Interface edits in an antibody Fv against a PaaI family thioesterase

The target is a PaaI family thioesterase from Ferrovibrio. Its site combines a partly hydrophobic helical surface with an acidic loop and the adjoining strand. All complexes are models, and every binding outcome is a prediction drawn from them, not a measurement.

Target sequence: MSVRFDASLEGWVGPFAQALIDQTAFHRWAGLELLSLASGRAEVGFTAQGEMLVFGKYVHGGVLNGLLEPPALLALLGQMREDESAMTVDVHLQHIRSVLAGERVTMTGTLLKRGRSVAFCDVTARVGDTICTTARITKTIQSKAS

Starting Fv: VH: QVQLQESGPGLVKPSETLSLTCTVSGGSISSMRFAWGWIRQPPGKGLEWIGSILYDGTTNYNPSLKSRVTISVDTSKNQFSLKMNSMTAADTAVYYCARIFAFSLGLFGPATLIGVQYWGQGTLVTVSS VL: QSALTQPPSVSGAPGQRVAISCTGSSANIGGSNSVHWYQQLPRTAPKLLIYGKLSFVSGVPDRFSGSQSGTSASLVITGLQPEDEADYFCQSVDDSTNSLVFGTGTKVTVL

Predicted starting complex, target first:
């Protein structure tokens, strides 16, 4: 099954994004799937199951805290140079509705703004049309030359 | 656009050392997003990864070839190279240099290989007396 | 280093669907590693055709698609065209050695 991919992205971005999802143990453990990738926007999915559940019933909030980070980085990639990396310095989030066992979660990352050394991202986790968790994520951007 | 060009001798005598150089143009060899590697293809046969070198100088070699392979980089010339000792007729192949996608979260963290982005045109190396 | 197993050849008439299998092990494809595909036209270097689960490399027709499940992967060509006649190689990464592992190659013949 194909990922919806913006062909205007630089050639390193796609492979990096795929590896972030497939070659990172925490993301593999969660069963993350890259659904779409464009400059300033990304969609990532997973199914609520296994060890992420509290008493087999709902996703542990701390798991959602960690899983909302990849969509933010992915949304930023299209506006990064290949000599840059980004680190999260702040995450502010609200858990609005529990994610229940068996539910399919779609997370949408959106780049709000990239400055010279700071980027602001939003991530929203939904089950269907229902918002479950929202986050504002601030990243610093570093380069090899700085 | 990045281009890769192999150079070196087309003929090597048995037991001697093969030395190949890959010249990179249109991009820097020092990028954290890429590893630089060598892949060979015996005539009419499949592809075999020989090894690669990462931006931090770390090398990784095919276990079956490791004892006789050295890959190095010369950043001042934007080149990387292959030396393979003790050549035999079984080593006759087209040798490709390659730019390989690498995955690393940090500027200087460990990196893993993904797949080949760009291939050189290839150079035939024949091992014959 | 064990190669990934591919059928030696497949063939189809123009417009037909062909599929190329790629079988590995738990140490490579089965470790959730993405599978990449390369096209090699006669007497040329291989070219990247598909990487991972992404739709396509720029300039690759939509009729090419890749999938993977368990220890296997597949390249599908729908609407086969004469220019698709080439050798095709899959590639994964071996977890134990952090090394590239290529498939044995498949010749696609357009009848």
């Amino acid at each position: 099954m194909s990922v919806r991919f913006d062909a205007s992205l630089e050639g390193w971005v796609g492979p990096f994004a795929q590896a972030l999802i497939d070659q990172t143990a925490f993301h593999r453990w969660a069963g993350l799937e890259l659904l779409s990738l464009a400059s300033g926007r990304a969609e990532v999915g997973f199914t609520a199951q296994g060890e992420m559940l509290v008493f087999g019933k709902y996703v542990h909030g701390g798991v959602l805290n960690g899983l909302l980070e990849p969509p933010a980085l992915l949304a930023l990639l299209g506006q990064m140079r290949e000599d840059e990396s980004a680190m999260t310095v702040d995450v502010h989030l609200q858990h609005i509705r529990s994610v229940l066992a068996g539910e399919r979660v779609t997370m949408t990352g959106t780049l709000l703004k990239r400055g010279r050394s700071v980027a602001f991202c939003d991530v929203t986790a939904r089950v269907g049309d229902t918002i479950c968790t929202t986050a504002r994520i601030t990243k610093t951007i570093q380069s090899k030359a700085s | 656009q990045v281009q890769l060009q192999e150079s070196g001798p087309g003929l090597v005598k048995p037991s001697e050392t093969l030395s190949l150089t890959c010249t990179v143009s249109g991009g820097s060899i020092s990028s954290m997003r890429f590893a630089w590697g060598w892949i060979r293809q015996p005539p009419g046969k499949g592809l075999e990864w020989i090894g690669s070198i990462l931006y931090d100088g770390t090398t990784n070699y095919n276990p079956s070839l490791k004892s006789r392979v050295t890959i190095s980089v010369d950043t001042s010339k934007n080149q990387f190279s292959l030396k393979m000792n003790s050549m035999t007729a079984a080593d006759t192949a087209v040798y490709y240099c390659a730019r390989i996608f690498a995955f690393s979260l940090g500027l200087f963290g460990p990196a893993t290989l993904i797949g080949v982005q760009y291939w050189g045109q290839g150079t035939l190396v024949t091992v014959s007396s | 280093q064990s190669a990934l197993t591919q059928p030696p050849s497949v063939s189809g008439a123009p417009g037909q669907r062909v599929a190329i299998s790629c079988t590995g092990s738990s140490a490579n494809i089965g470790g959730s590693n993405s599978v990449h595909w390369y096209q090699q036209l006669p007497r040329t270097a291989p070219k990247l055709l598909i990487y991972g689960k992404l739709s396509f490399v720029s300039g690759v027709p939509d009729r090419f698609s890749g999938s993977q499940s368990g220890t296997s992967a597949s390249l599908v060509i729908t609407g086969l065209q004469p220019e698709d006649e080439a050798d095709y190689f899959c590639q994964s990464v071996d977890d134990s050695t952090n090394s590239l592992v290529f498939g044995t190659g498949t010749k696609v013949t357009v009848l």

Numbering is sequential along each chain. Binder residues carry a VH or VL label, and unlabelled residues belong to the target.

In the starting design, the first reference, VH Phe101, VH Phe103 and VH Ile114 cover the helical patch of Trp12, Pro15, Phe16, Ala19 and Leu20. VH Arg33 lies against Trp12, Phe16 and Glu82 and hydrogen-bonds to the backbone of Glu82 and Glu84. VL Tyr51 meets Pro15, while VL Leu54 reaches Val3, Phe5 and Gly14.

With VH R33H + F103V + L105W, predicted binding is reduced. The mutant cannot be placed reliably on the target, so its contacts are unknown. Shorter side chains may forfeit the backbone bonds of VH Arg33 and the cover that VH Phe103 gives Phe16, Ala19 and Leu20.

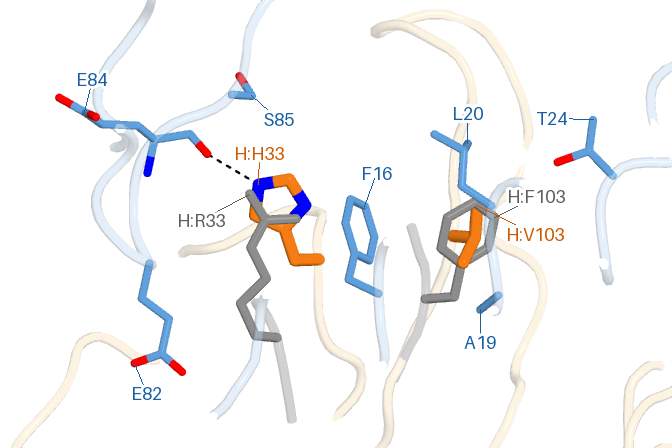
VH R33H + F103V near Phe16, Ala19, Leu20 and Glu82, with old side chains gray, new ones orange and target residues blue. In every panel, a dashed line is a polar contact in that particular model; the discussion ignores those that don't recur across predictions.

VH F34Y + S104Q + G106F improves the modelled interface and becomes the reference. VH Tyr34 grazes Trp12 and Glu82, and VH Gln104 grazes Phe16, as their predecessors do. VH Phe106 adds a faint contact with Ser85. These small differences do not explain the gain.

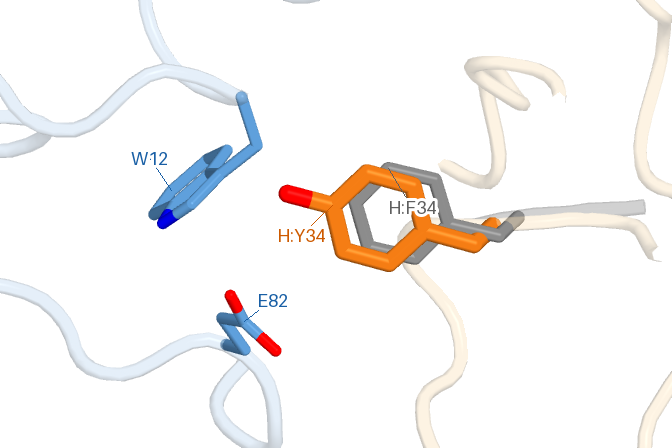
VH F34Y beside Trp12 and Glu82.

Predicted binding is much weaker for VH R33Y + VH Y34L + VL G52S. No dependable complex emerges. The edits alter neighbouring CDR-H1 residues facing Trp12 and Glu82, along with a CDR-L2 glycine near Gln18, and the loss cannot be assigned to any one of them.

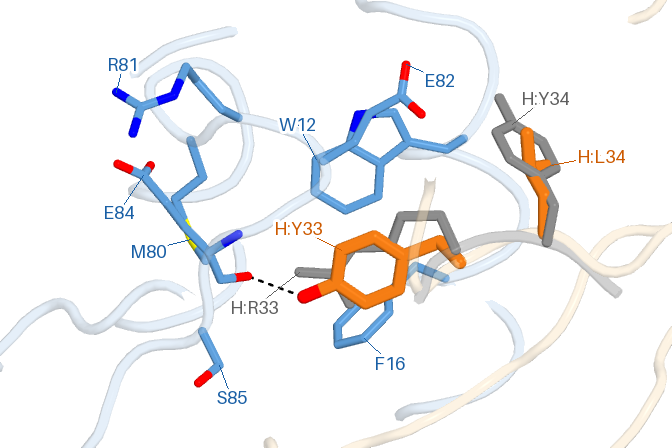
VH R33Y + Y34L with Trp12, Phe16, Glu82 and Glu84.

The modelled interface deteriorates sharply with VL S32D + G52T + L54V. Yet VL Asp32 gains a salt bridge to Arg28, VL Thr52 hydrogen-bonds to Asp22, and VL Val54 keeps Val3 while trading Gly14 for Phe5. The contacts offer no clear cause, though replacing glycine may strain CDR-L2.

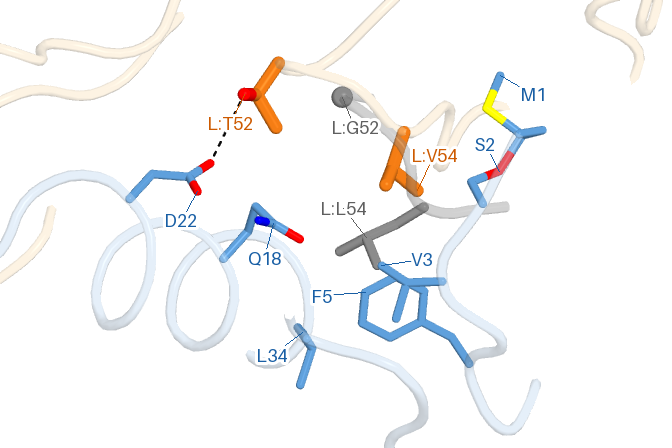
VL G52T + L54V near Val3, Phe5, Gln18 and Asp22.

VH S31G + VH Y55R + VL L54V leaves predicted binding essentially unchanged, and the reference stays. Hydrogen bonds from VH Ser31 to Glu82 and from VH Tyr55 to Lys144 disappear, while VH Met32 gains Ser85. The shorter VL Val54 retains only Val3. Those bonds appear dispensable, and this valine alone is unlikely to explain the preceding loss.

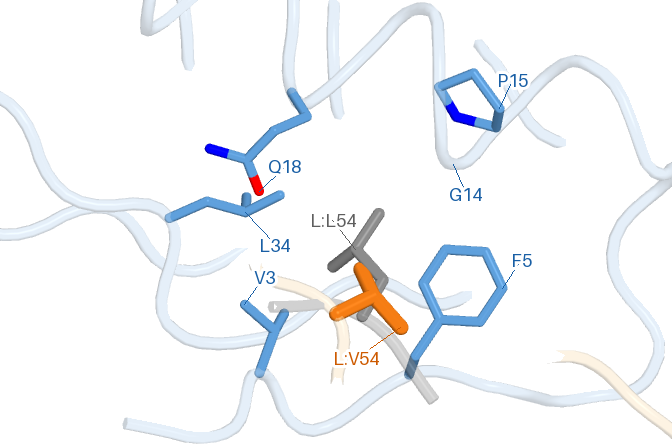
VL L54V with Val3, Phe5, Gly14 and Pro15.

For VH R33N + Y34H + I114M, predicted binding is greatly reduced. The binding arrangement is uncertain. Asparagine may be too short to span from Trp12 to the Glu84 backbone as VH Arg33 does, although the edits also replace VH Tyr34 and the isoleucine resting on Pro15 and Ala19.

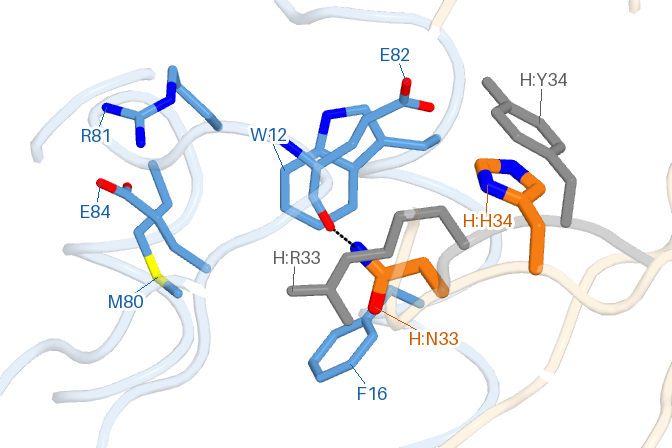
VH R33N + Y34H near Trp12, Phe16, Glu82 and Glu84.

VH R33T + VL G52L + VL F56L gives far weaker predicted binding, again without a trustworthy placement. Threonine probably lacks the reach of VH Arg33. In CDR-L2, added bulk near Gln18 or removal of the ring against Phe5 and Pro15 could also contribute.

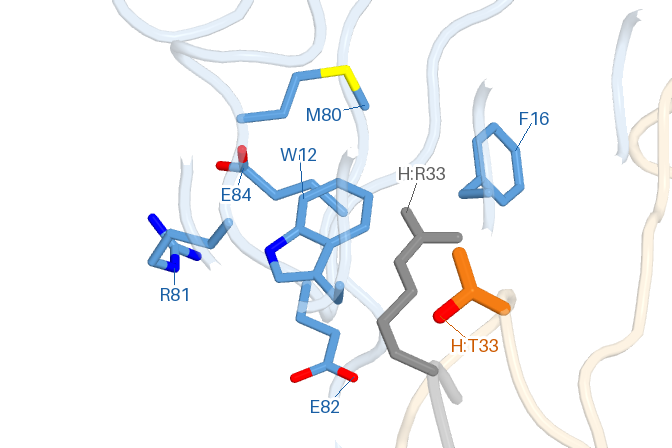
VH R33T with Trp12, Phe16, Glu82 and Glu84.

With VH Y34S + VH I114T + VL F56I, the modelled interface deteriorates markedly. VH Thr114 only skims Ala19 and Gln23, where isoleucine sits against Pro15 and Ala19. VL Ile56 also leaves Pro15, and VH Ser34 no longer reaches Trp12. Further losses at Gln23, Arg28 and Lys144 suggest a general loosening around the smaller side chains.

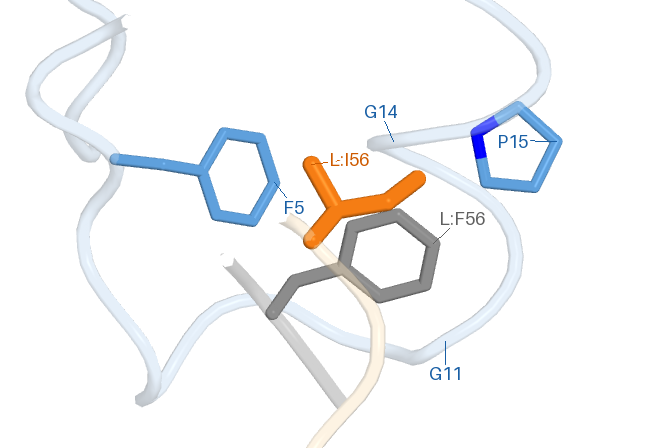
VL F56I beside Phe5, Gly11, Gly14 and Pro15.

Predicted binding is strongly reduced by VH F103W + VH L113Q + VL S32Y. The model settles on no reliable orientation. Tryptophan may be too large for the place VH Phe103 occupies over Phe16, Ala19 and Leu20, but the edits near Gln23 and Arg28 remain possible causes.

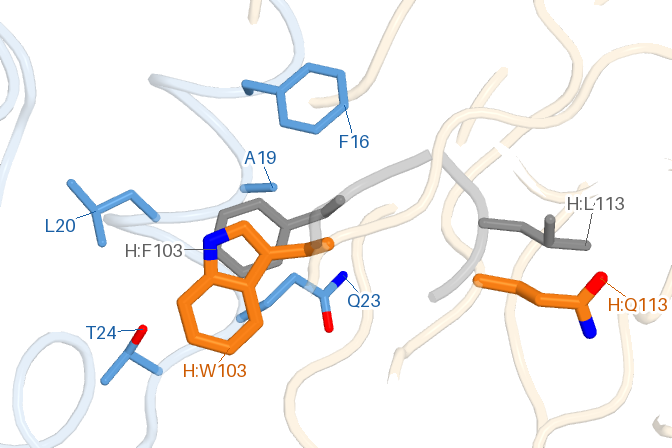
VH F103W + L113Q with Phe16, Ala19, Leu20 and Gln23.

The mutant VH M32H + L105I + L113Y has much weaker predicted binding. VH His32 keeps Asp83 and adds a hydrogen bond to the Glu84 backbone, VH Ile105 settles on Leu20, and VH Tyr113 remains marginal. Elsewhere, VH Ser31 and VH Thr112 lose their bonds to Glu82 and Gln23, while VH Tyr34 gains one to Glu82. This mixed exchange hardly accounts for so large a decline.

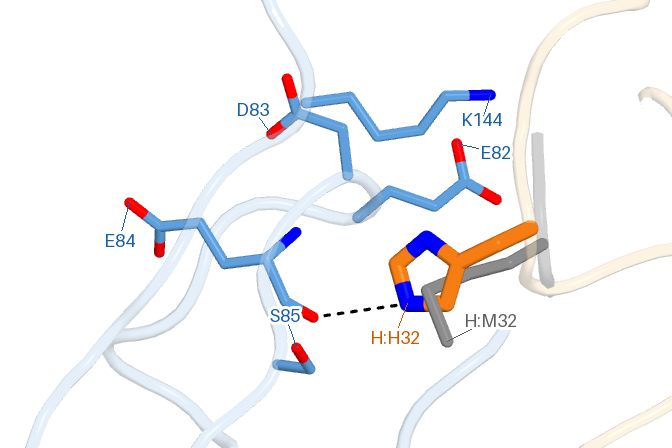
VH M32H near Glu82, Asp83, Glu84 and Ser85.

VH Y55W + VH F103V + VL Y51P greatly reduces predicted binding. VH Val103 holds Phe16 but gives up Ala19 and Leu20, VL Pro51 loses Pro15, and VH Trp55 meets Lys144 without the former hydrogen bond. Thinner hydrophobic cover of the helix is a plausible cause, consistent with the earlier mutant containing VH F103V.

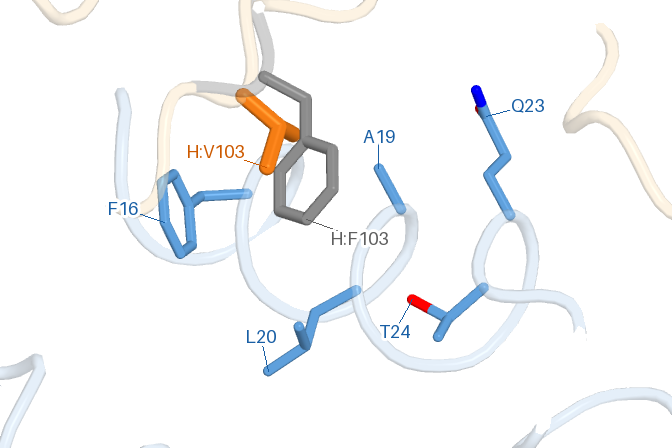
VH F103V with Phe16, Ala19 and Leu20.

The modelled interface deteriorates severely with VH Y34S + VH T112K + VL S32R. VL Arg32 brings a positive charge close to Arg28, and VH Lys112 lacks threonine's hydrogen bond to Gln23. VH Ser34 loses touch with the target, and CDR-H3 gives up packing on Trp12, Pro15 and Ala19. Repulsion and lost packing probably outweigh a new salt bridge from VH Arg99 to Glu82.

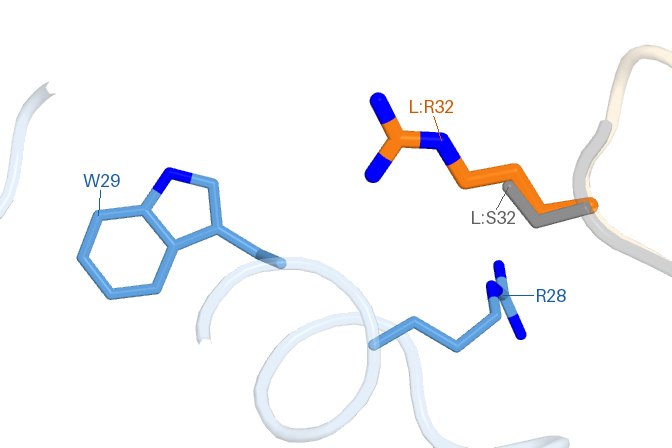
VL S32R near Arg28 and Trp29, with the old binder superimposed on the new pose.

For VH R33K + VH L107P + VL F56N, predicted binding is about the same, so the reference is retained. VH Lys33 reproduces arginine's packing and backbone bonds, presumably because it too is long and ends in a donor. VH Pro107 leaves Gln142 and Ser143, and VL Asn56 leaves Phe5 and Pro15. New packing, including VH Leu105 against Phe16, may compensate.

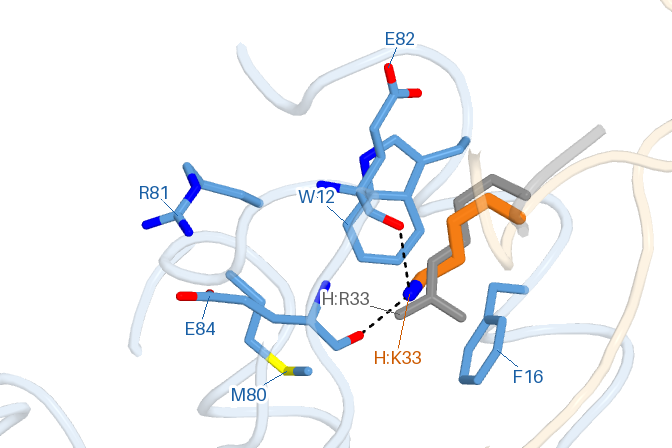
VH R33K among Trp12, Phe16, Glu82 and Glu84.

Predicted binding is stronger with VH M32L + VL S32V + VL D95R, and these edits are carried forward. VH Leu32 extends its packing from Asp83 to Glu84 and forms a backbone-to-backbone hydrogen bond with Glu82, as VH Arg33 shifts a bond from Glu82 to Arg81. VL Val32 loses Arg28, and VL Arg95 puts a like charge near it. The closer fit of CDR-H1 is thus the likelier benefit, though it is not tested alone.

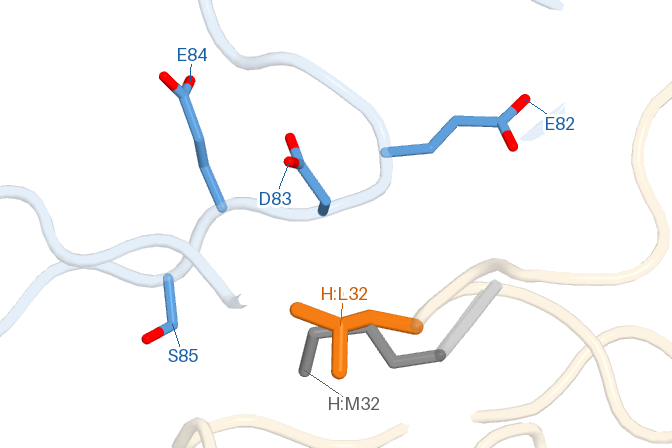
VH M32L alongside Glu82, Asp83, Glu84 and Ser85.

Against this new reference, VH F101T + VH Q104I + VL F56I shows sharply reduced predicted binding. VH Thr101 keeps Pro15 but loses Trp12, and VH Leu32 loses its backbone bond and its contact with Glu84. VH Ile104 stays peripheral, while VL Ile56 keeps Phe5 and adds Pro15. The missing aromatic contact with Trp12 is the most plausible cause.

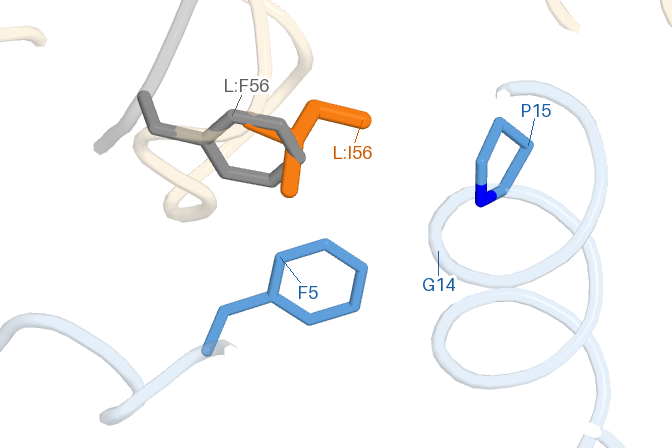
VL F56I near Phe5, Gly14 and Pro15.

VH I29V + G57R + I114Q leaves predicted binding effectively unchanged and is not adopted. VH positions 29 and 57 make no lasting contact before or after. VH Gln114 exchanges packing on Pro15 and Ala19 for a hydrogen bond to Gln23, while VH Phe103 and VH Leu105 take up the vacated residues, which may balance the trade.

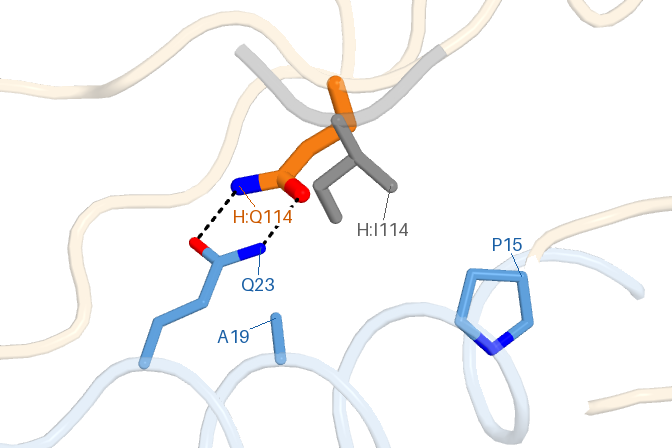
VH I114Q with Pro15, Ala19 and Gln23.

With VH R33Y + L107F + I114Q, predicted binding is improved, and the mutant becomes the reference. VH Tyr33 keeps Trp12, Glu82 and the Glu84 backbone bond, drops the Arg81 bond and adds Phe16. Its ring and hydroxyl seem suited to this junction of aromatic side chains and exposed backbone. VH Phe107 moves from the Gln142 to Lys144 stretch onto Met87, and VH Gln114 again bonds to Gln23. The earlier decline with VH R33Y therefore probably reflects its companion edits or its different background.

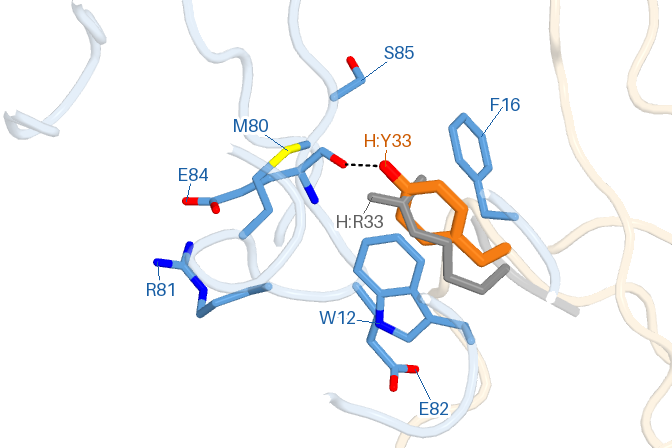
VH R33Y among Trp12, Phe16, Glu82 and Glu84.

This mutant is the best overall, with a confidently modelled interface and much stronger predicted binding than the start. It carries VH M32L + R33Y + F34Y + S104Q + G106F + L107F + I114Q and VL S32V + D95R.

Final Fv: VH: QVQLQESGPGLVKPSETLSLTCTVSGGSISSLYYAWGWIRQPPGKGLEWIGSILYDGTTNYNPSLKSRVTISVDTSKNQFSLKMNSMTAADTAVYYCARIFAFQLFFFGPATLQGVQYWGQGTLVTVSS VL: QSALTQPPSVSGAPGQRVAISCTGSSANIGGVNSVHWYQQLPRTAPKLLIYGKLSFVSGVPDRFSGSQSGTSASLVITGLQPEDEADYFCQSVDRSTNSLVFGTGTKVTVL

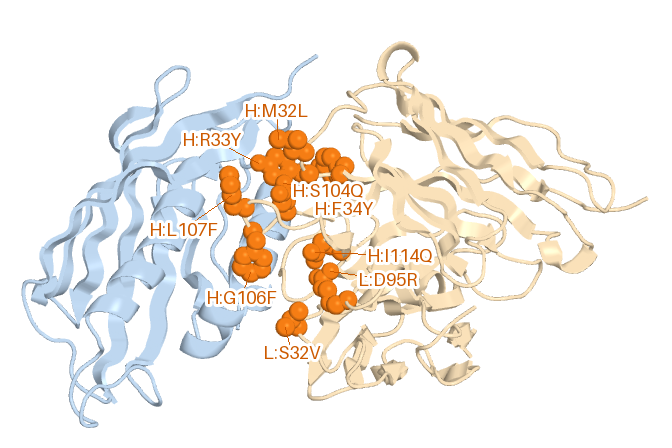
The whole final complex, with the target pale blue, the binder pale orange and side chains that differ from the start as orange spheres.

The predictions favor broad hydrophobic cover of the helical patch, although grouped edits make each positional preference an inference. Phenylalanine suits VH 101, against Trp12 and Pro15, and VH 103, against Pro15, Phe16 and Ala19. VH Leu105 extends this cover to Leu20, while VL Tyr51 and VL Leu54 flank Pro15. At the acidic loop, the models favor leucine at VH 32, tyrosine at VH 34, and a long side chain at VH 33 that both lies against Trp12 and hydrogen-bonds to the Glu84 backbone. Tyrosine, arginine and lysine all do this, so reach appears to matter more than charge. Polar residues suit the rim, where VH Gln114 pairs with Gln23, VL Ser34 with Gln18 and VL Lys53 with Asp22.

The predictions disfavor mutants with shorter side chains at VH 33, 34 or 101, valine or tryptophan at VH 103, proline at VL 51, either charge at VL 32, or a replacement for VH Leu113 or VL Gly52. An added salt bridge or hydrogen bond does not by itself signal stronger predicted binding, particularly when packing on the helix is lost.